A binder for this site had to satisfy two kinds of surface at once. The patch offered greasy and aromatic side chains, which reward hydrophobic cover. Scattered among them were acids, an arginine and exposed backbone groups, which lose water when buried and need polar or charged partners in return. The target was an ester cyclase from Caballeronia (possibly one domain of it), and the binder was a 69-residue minibinder. Nothing here was tested in a laboratory: the structures were computed, and each effect was called from a structure prediction model's own score of the interface.

Target sequence: MQLILSDIYRGYIACLNAQDWPNLGTFVHDTLHYNERALTLDDYREMLKKDFREIPDLFFDIRLLIEAPPRIAARLRFECAPKAVFMGLRIDGKRVVFCENVFYEFREGKIDTVWSVIDKAAIEAQL
Starting binder sequence: QKVLTPSERRRRKSEKWYLVFKALQAIRNGKIKDGGKDIVRYLAALFLDDDDIDEDVARLLAKAIAAAQ

Predicted complex (target, then binder):
Amino acid sequence: MQLILSDIYRGYIACLNAQDWPNLGTFVHDTLHYNERALTLDDYREMLKKDFREIPDLFFDIRLLIEAPPRIAARLRFECAPKAVFMGLRIDGKRVVFCENVFYEFREGKIDTVWSVIDKAAIEAQL
Amino acid sequence: QKVLTPSERRRRKSEKWYLVFKALQAIRNGKIKDGGKDIVRYLAALFLDDDDIDEDVARLLAKAIAAAQ
């Protein structure tokens, strides 16, 4: 039975939404590049955990998924209420809607590189 | 009759997807001896009466059923 790359990616997103941090290494290499920064898996895990601490109702909703192995492109939508400051913006629990456009490159079935842009301007316009 | 909000529906879909995905991965990696069919059968029975089953979850479940054969 064959898993395709988009199945693996949906598994990764489901892992994030479950906050299943011990199993993140199933989907992400021990080292990766995130927006041109070299991170360890532990660095990446802690970054995501911090996001969930700051935004307790965070949920990754896939709105567009393009598979072109070894790459995935996705548009993720968030509807959530950051507790205090997010991306340098004081939100203080206001409910905001925004998207992230993100590209991934996989190597041997795991994430090797991530390029992410979050639409901060959309958040600013709702404040 | 319970009506789920869109947010609750998305969370339920993500949870169901992950349960099936983990089962499928365990079967493919050989971490479940002889029990793969039982796990998949359980998941299939659990979701059969679910009015909210998503087409993507159903497709992944079909892959898990095939892998358990």

In the starting model, the binder's helix 1 covered most of the site. Its R10 paired with the target's D61 and lay on F59, though close to the like-charged R77. R11 hydrogen-bonded to the backbone of the target's D57, and S14 to N17. W17 lay against the target's D7 and R10, Y18 against A14, C15, A18 and D20 with a hydrogen bond to D20, and F21 against G11 and F27. L24 and R28 met the target's L3, R28 also bonding to the backbone of M1. From helix 3, K63 formed a salt bridge with the target's D7, and A67 touched M1. This design was the first baseline. A variant that ranked better replaced it; otherwise its mutations were dropped.

Due to R11->M, F21->D and D56->N, the interaction was predicted to be badly undermined, and the baseline stood. No reliable pose emerged, so the new contacts could not be read. In the baseline, F21 on helix 1 covered the target's G11 and F27, R11 held the backbone of D57, and D56 on helix 3 only grazed R10. A likely contributor was the acid at position 21, a poor partner for the aromatic F27.

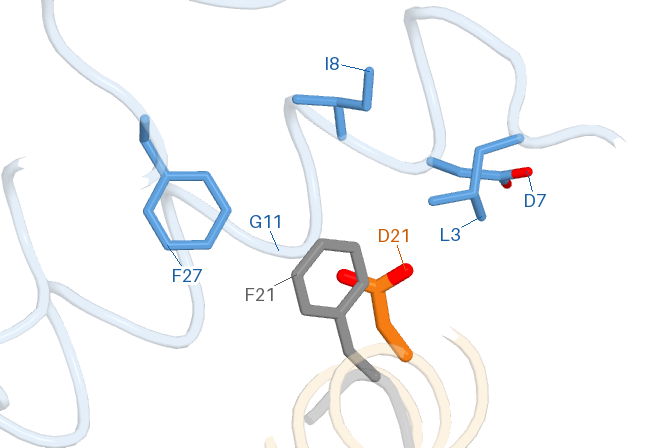
F21->D, with the old side chain in gray, the new one in orange and the target's L3, D7, I8, G11 and F27 in blue, the variant laid onto the earlier pose. These views use one predicted model apiece and draw its polar contacts as dashes; some don't hold up in repeat predictions, and the text doesn't count them.

Under R10->T, F21->L and R28->H, all on helix 1, binding to the target was predicted to be far worse, so none was kept. The baseline's R10 had paired with the target's D61, F21 had covered F27, and R28 had bonded to the backbone of M1. The model could not place the variant with confidence. Leucine is greasy but has no ring to set against F27, which may have mattered.

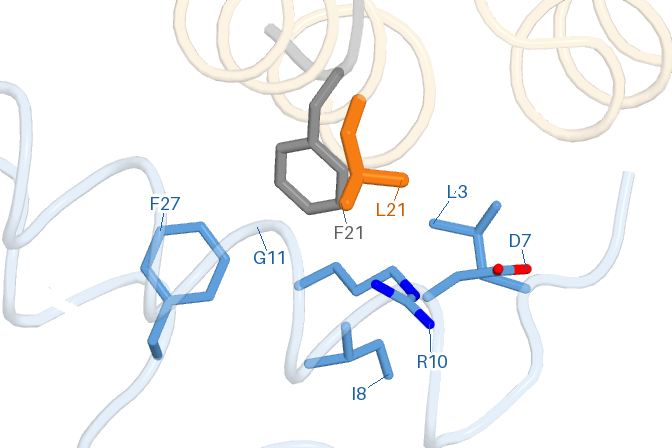
F21->L beside the target's L3, D7, I8, R10, G11 and F27.

The binder bearing R11->M, F21->R and L60->F was predicted to stick to the target far worse than the baseline, which was retained. Again the pose was too uncertain to read. L60, on helix 3, had made only slight contact with the target's L3, whereas R11 and F21 were firmly engaged. Arginine at 21 probably suited the greasy F27 poorly, since it brought a charge where a ring had been.

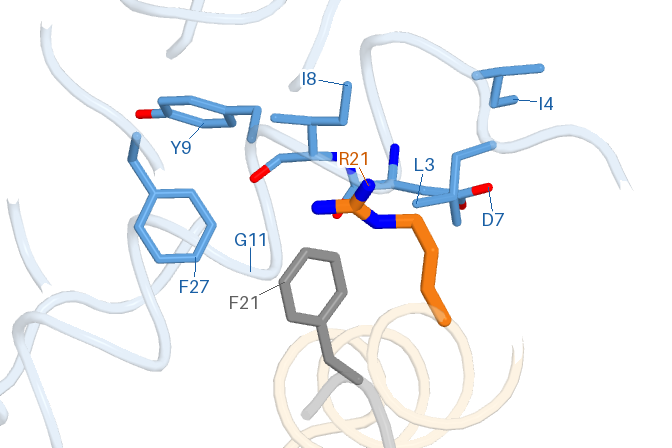
F21->R near the target's L3, I4, D7, I8, Y9, G11 and F27, the variant laid onto the earlier pose.

The binder carrying R11->F, Y18->V and K63->V was predicted to underperform the baseline by a wide margin, and the mutations were discarded. Y18 had spread over the target's A14, C15 and A18 while hydrogen-bonding to D20; K63 had paired with D7. No dependable pose showed what replaced them. Valine has neither tyrosine's ring nor its hydroxyl, a plausible part of the loss.

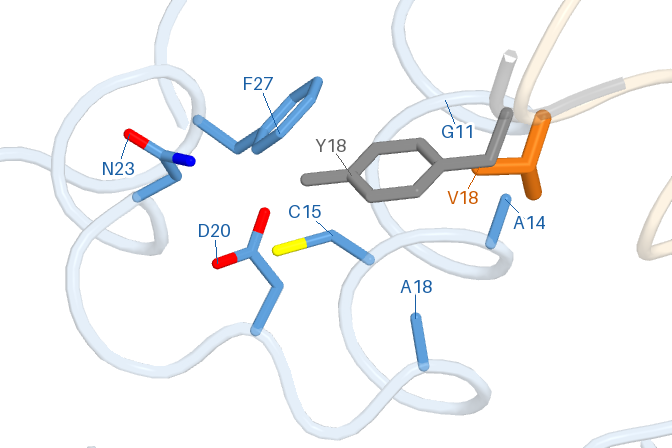
Y18->V against the target's G11, A14, C15, A18, D20, N23 and F27, the variant laid onto the earlier pose.

The R10->Y, F21->V, K63->I mutant was predicted to bind the target much less avidly than the baseline, which was unchanged. Two positive charges were removed, R10 opposite the target's D61 and K63 opposite D7, and F21's ring was lost as well. The pose was unresolved, so these effects could not be separated. Isoleucine's inability to pair with D7 offers one reasonable explanation.

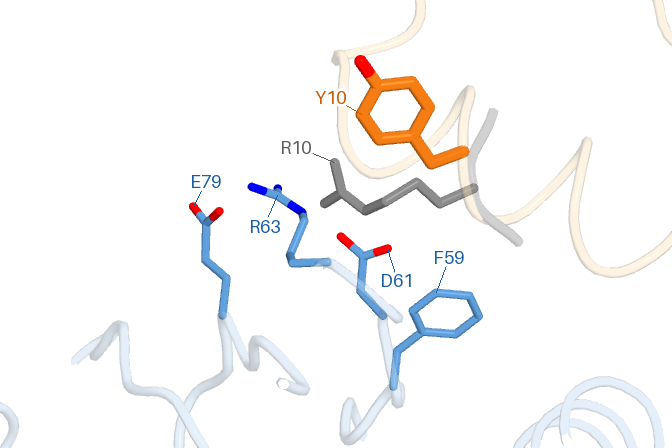
R10->Y near the target's F59, D61, R63 and E79, the variant laid onto the earlier pose.

Carrying R10->T, W17->R and F21->L, the binder was predicted to form an interaction far weaker than the baseline's, and nothing was carried forward. W17 had rested on the target's D7 and R10, one turn of helix before F21. The model gave no pose worth interpreting. The variant lost two aromatic rings from neighboring turns, which may explain much of the drop.

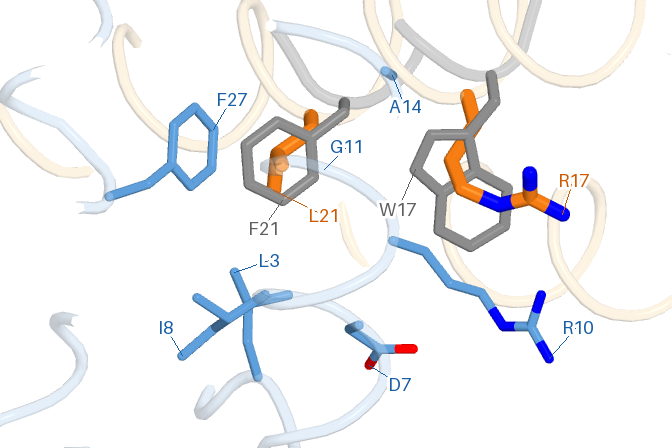
F21->L and W17->R with the target's L3, D7, I8, R10, G11, A14 and F27.

Due to K16->V, R28->Q and L60->M, the interaction was predicted to be severely undermined; the baseline remained. K16 had no steady contact with the target and L60 only a slight one with L3. R28 had bonded to the backbone of M1, a role that glutamine's polar side chain could in principle fill. With no trustworthy pose, the contacts did not explain so large a loss.

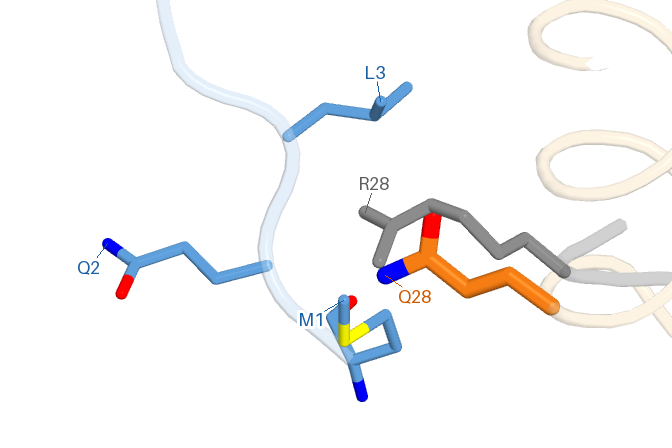
R28->Q by the target's M1, Q2 and L3, the variant laid onto the earlier pose.

Under S14->T, W17->E and F21->L, binding to the target was predicted to be far worse, and the baseline held. S14 had hydrogen-bonded to the target's N17 and touched F59; threonine keeps the hydroxyl but adds bulk. The pose was again indistinct. Glutamate at 17 probably fitted badly, because it placed a negative charge where tryptophan had met the target's D7.

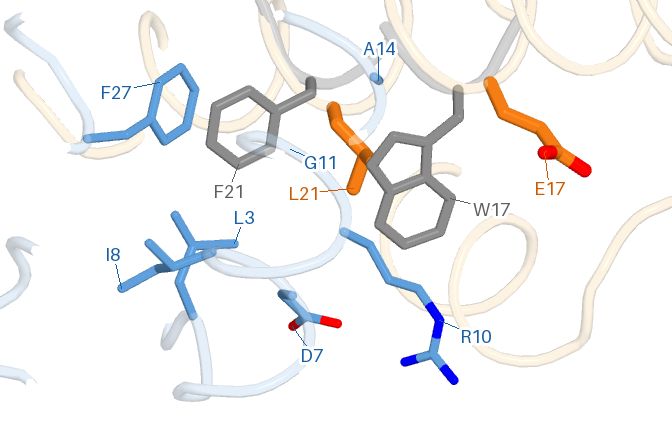
F21->L and W17->E with the target's L3, D7, I8, R10, G11, A14 and F27, the variant laid onto the earlier pose.

The binder bearing R11->Y, Y18->E and K63->L was predicted to stick to the target far worse than the baseline, so all three were dropped. R11 had served the backbone of the target's D57, Y18 had bonded to D20, and K63 had paired with D7. No new contacts could be assigned. Glutamate near D20 would set acid against acid, a likely penalty.

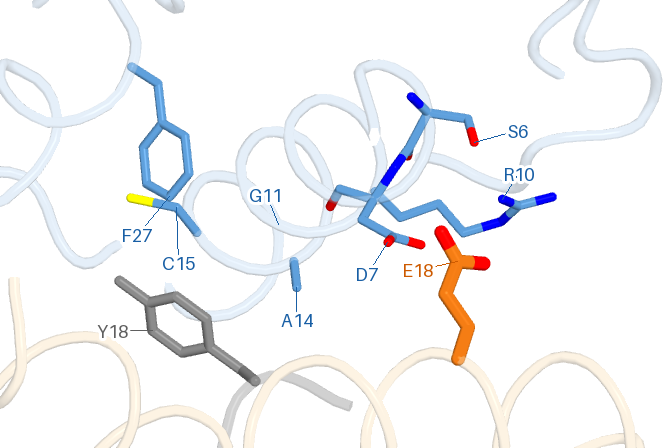
Y18->E near the target's S6, D7, R10, G11, A14, C15 and F27, the variant laid onto the earlier pose.

The binder carrying R10->F, R11->Q and Y18->Q was predicted to underperform the baseline heavily, and the baseline was kept. Three contact residues on helix 1 changed together, touching the target's F59 and D61, the backbone of D57, and the A14 to D20 stretch. The model offered no firm placement. Glutamine at 18 is polar but lacks a ring to cover the small greasy residues there, which probably hurt.

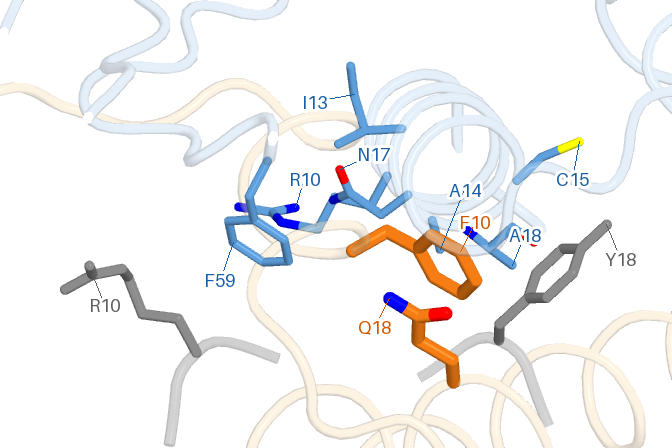
Y18->Q and R10->F near the target's R10, I13, A14, C15, N17, A18 and F59, the variant laid onto the earlier pose.

The Y18->W, Q25->K, D56->G mutant was predicted to bind the target much less avidly than the baseline, which stayed in place. Here the pose was readable. W18 kept all of tyrosine's contacts, including the hydrogen bond to the target's D20, and added N23 and F27. K25 settled on T26, and the binder's K22 gained a salt bridge with D20. Only D56's slight touch on R10 vanished. These contacts did not explain the poor result.

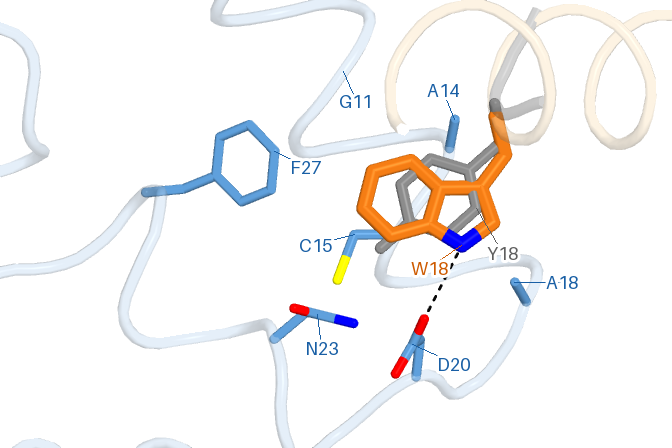
Y18->W against the target's G11, A14, C15, A18, D20, N23 and F27.

Carrying R10->K, Y18->L and R28->I, the binder was predicted to form an interaction far weaker than the baseline's, and the mutations were abandoned. Lysine preserved the positive charge opposite the target's D61, but isoleucine could not hydrogen-bond to the backbone of M1 through its side chain. The pose was not reliable. Leucine at 18 gave up both the ring and the hydroxyl near D20, a probable contributor.

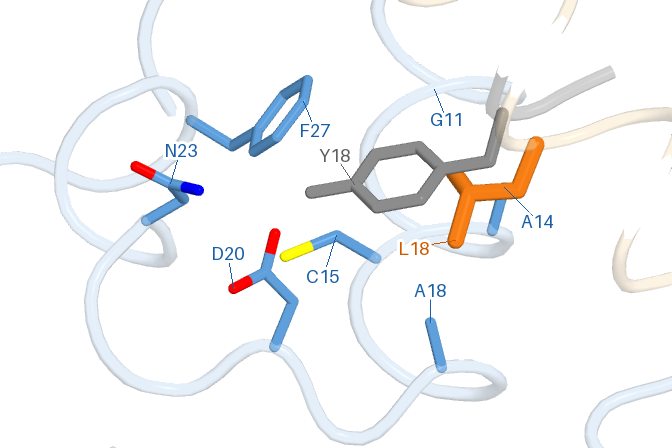
Y18->L against the target's G11, A14, C15, A18, D20, N23 and F27, the variant laid onto the earlier pose.

Due to R9->K, R10->A and A66->I, the interaction was predicted to be reinforced, and this variant became the new baseline. Position 9 had no steady target contact before or after. A10 still touched the target's F59 but gave up the salt bridge with D61, along with the nearness to R77. On helix 3, I66 now packed against M1, while A67 lost its contact there. The larger greasy side chain at 66 may have helped, though the three effects were not separated.

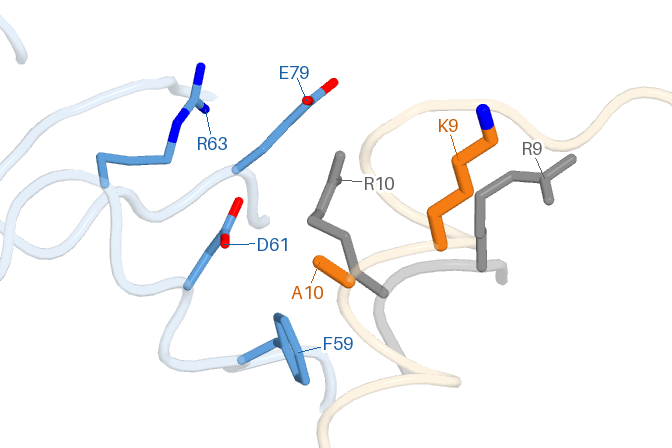
R10->A and R9->K near the target's F59, D61, R63 and E79.

Under W17->Y, R28->Q and I39->V, binding to the target was predicted to be better, so all three were carried forward. Y17 hydrogen-bonded to the backbone of the target's D7 and lay on R10 and G11. Q28 bonded to the backbone of M1, where R28 in the previous baseline had made only weak contact. D56 now packed on the target's R10, and position 39 on helix 2 stayed clear of the target. The added polar contacts plausibly helped, as a group.

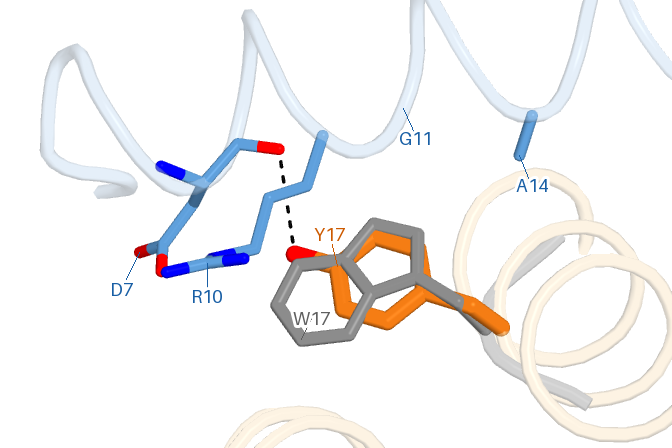
W17->Y beside the target's D7, R10, G11 and A14.

The binder bearing L24->I, D34->E and D49->P was predicted to stick to the target far worse than the baseline, which was retained. L24 had touched the target's L3, and isoleucine is similarly greasy. D34, in a loop, and D49, on helix 2, had no steady target contact. No clear pose was found. Proline commonly disrupts helices, so D49->P may have disturbed the binder's own fold.

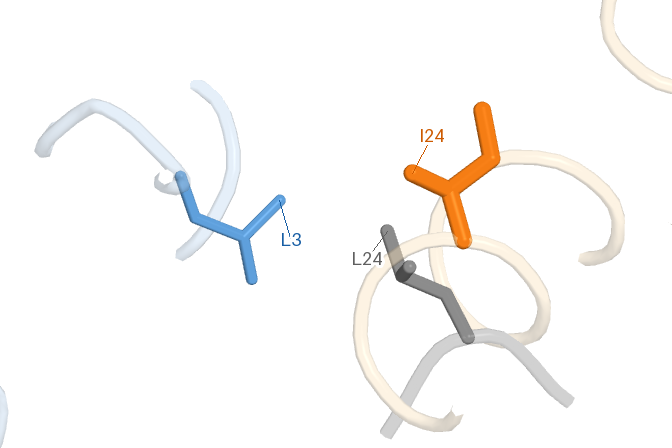
L24->I beside the target's L3, the variant laid onto the earlier pose.

The binder carrying L19->E, K37->Q and R59->A was predicted to underperform the baseline by a wide margin, and the baseline stood. None of these residues, on helices 1, 2 and 3 respectively, had steadily touched the target, and the new pose was unreadable. The contacts therefore gave no explanation. Swapping greasy L19 for an acid might have upset packing within the binder, but that remained a guess.

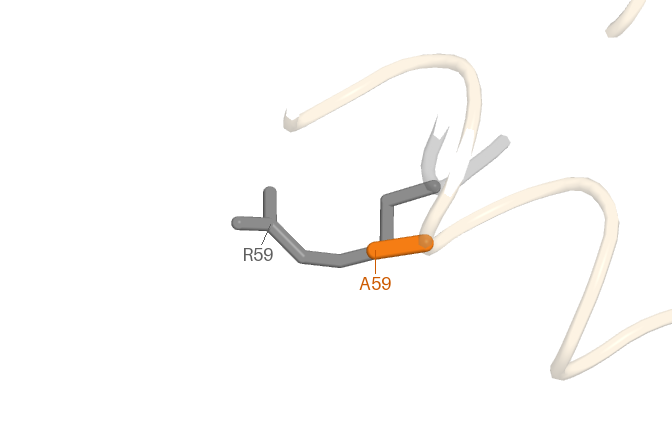
R59->A, with no target residue close enough to be drawn.

The Y18->K, Q25->K, D56->E mutant was predicted to bind the target much less avidly than the baseline, so its changes were rejected. Y18 had by then also covered the target's F27, and D56 formed a salt bridge with R10; Q25 barely met T26. Glutamate kept the acid's charge on a longer side chain. The pose could not be trusted. Lysine lacks the ring that had covered F27 and its neighbors, a likely weakness.

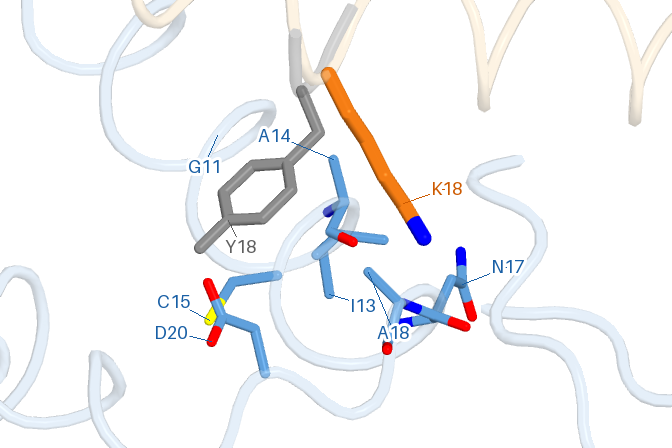
Y18->K near the target's G11, I13, A14, C15, N17, A18 and D20, the variant laid onto the earlier pose.

The best design overall was therefore the variant that added W17->Y, R28->Q and I39->V to R9->K, R10->A and A66->I. It was predicted to bind far better than the starting design.

Final binder sequence: QKVLTPSEKARRKSEKYYLVFKALQAIQNGKIKDGGKDVVRYLAALFLDDDDIDEDVARLLAKAIIAAQ

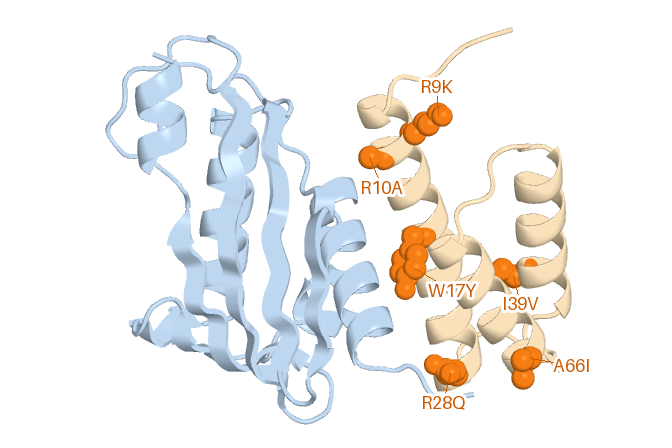
The whole final complex, target in pale blue and binder in pale orange, with the side chains that differ from the start as orange spheres.

The predictions favor a binder whose helix 1 presents aromatic residues to the target's greasy groove and polar ends to its rim. Tyrosine at 18, over A14, C15, A18 and F27 and bonded to D20, and phenylalanine at 21, against L3, I8, G11 and F27, are best left alone: every variant that replaced either ranked far worse, though always with other changes present. At 17 an aromatic residue is favored, and tyrosine also reaches the backbone of D7; the variants with arginine or glutamate there failed. R11, bonded to the backbone of D57, and K63, paired with D7, are worth keeping on the same qualified evidence.

Position 10 tolerates a small alanine against F59, so the salt bridge with D61 seems dispensable. Glutamine at 28 can serve the backbone of M1, but it appeared in a failed variant as well as in the best design, so its value depends on context or on its companions. On helix 3, isoleucine at 66 covers M1, and aspartate at 56 pairs with the target's R10. What to avoid is bare charge or lost aromatic cover facing F27, acids beside D7 or D20, and the assumption that residues away from the target are free to change.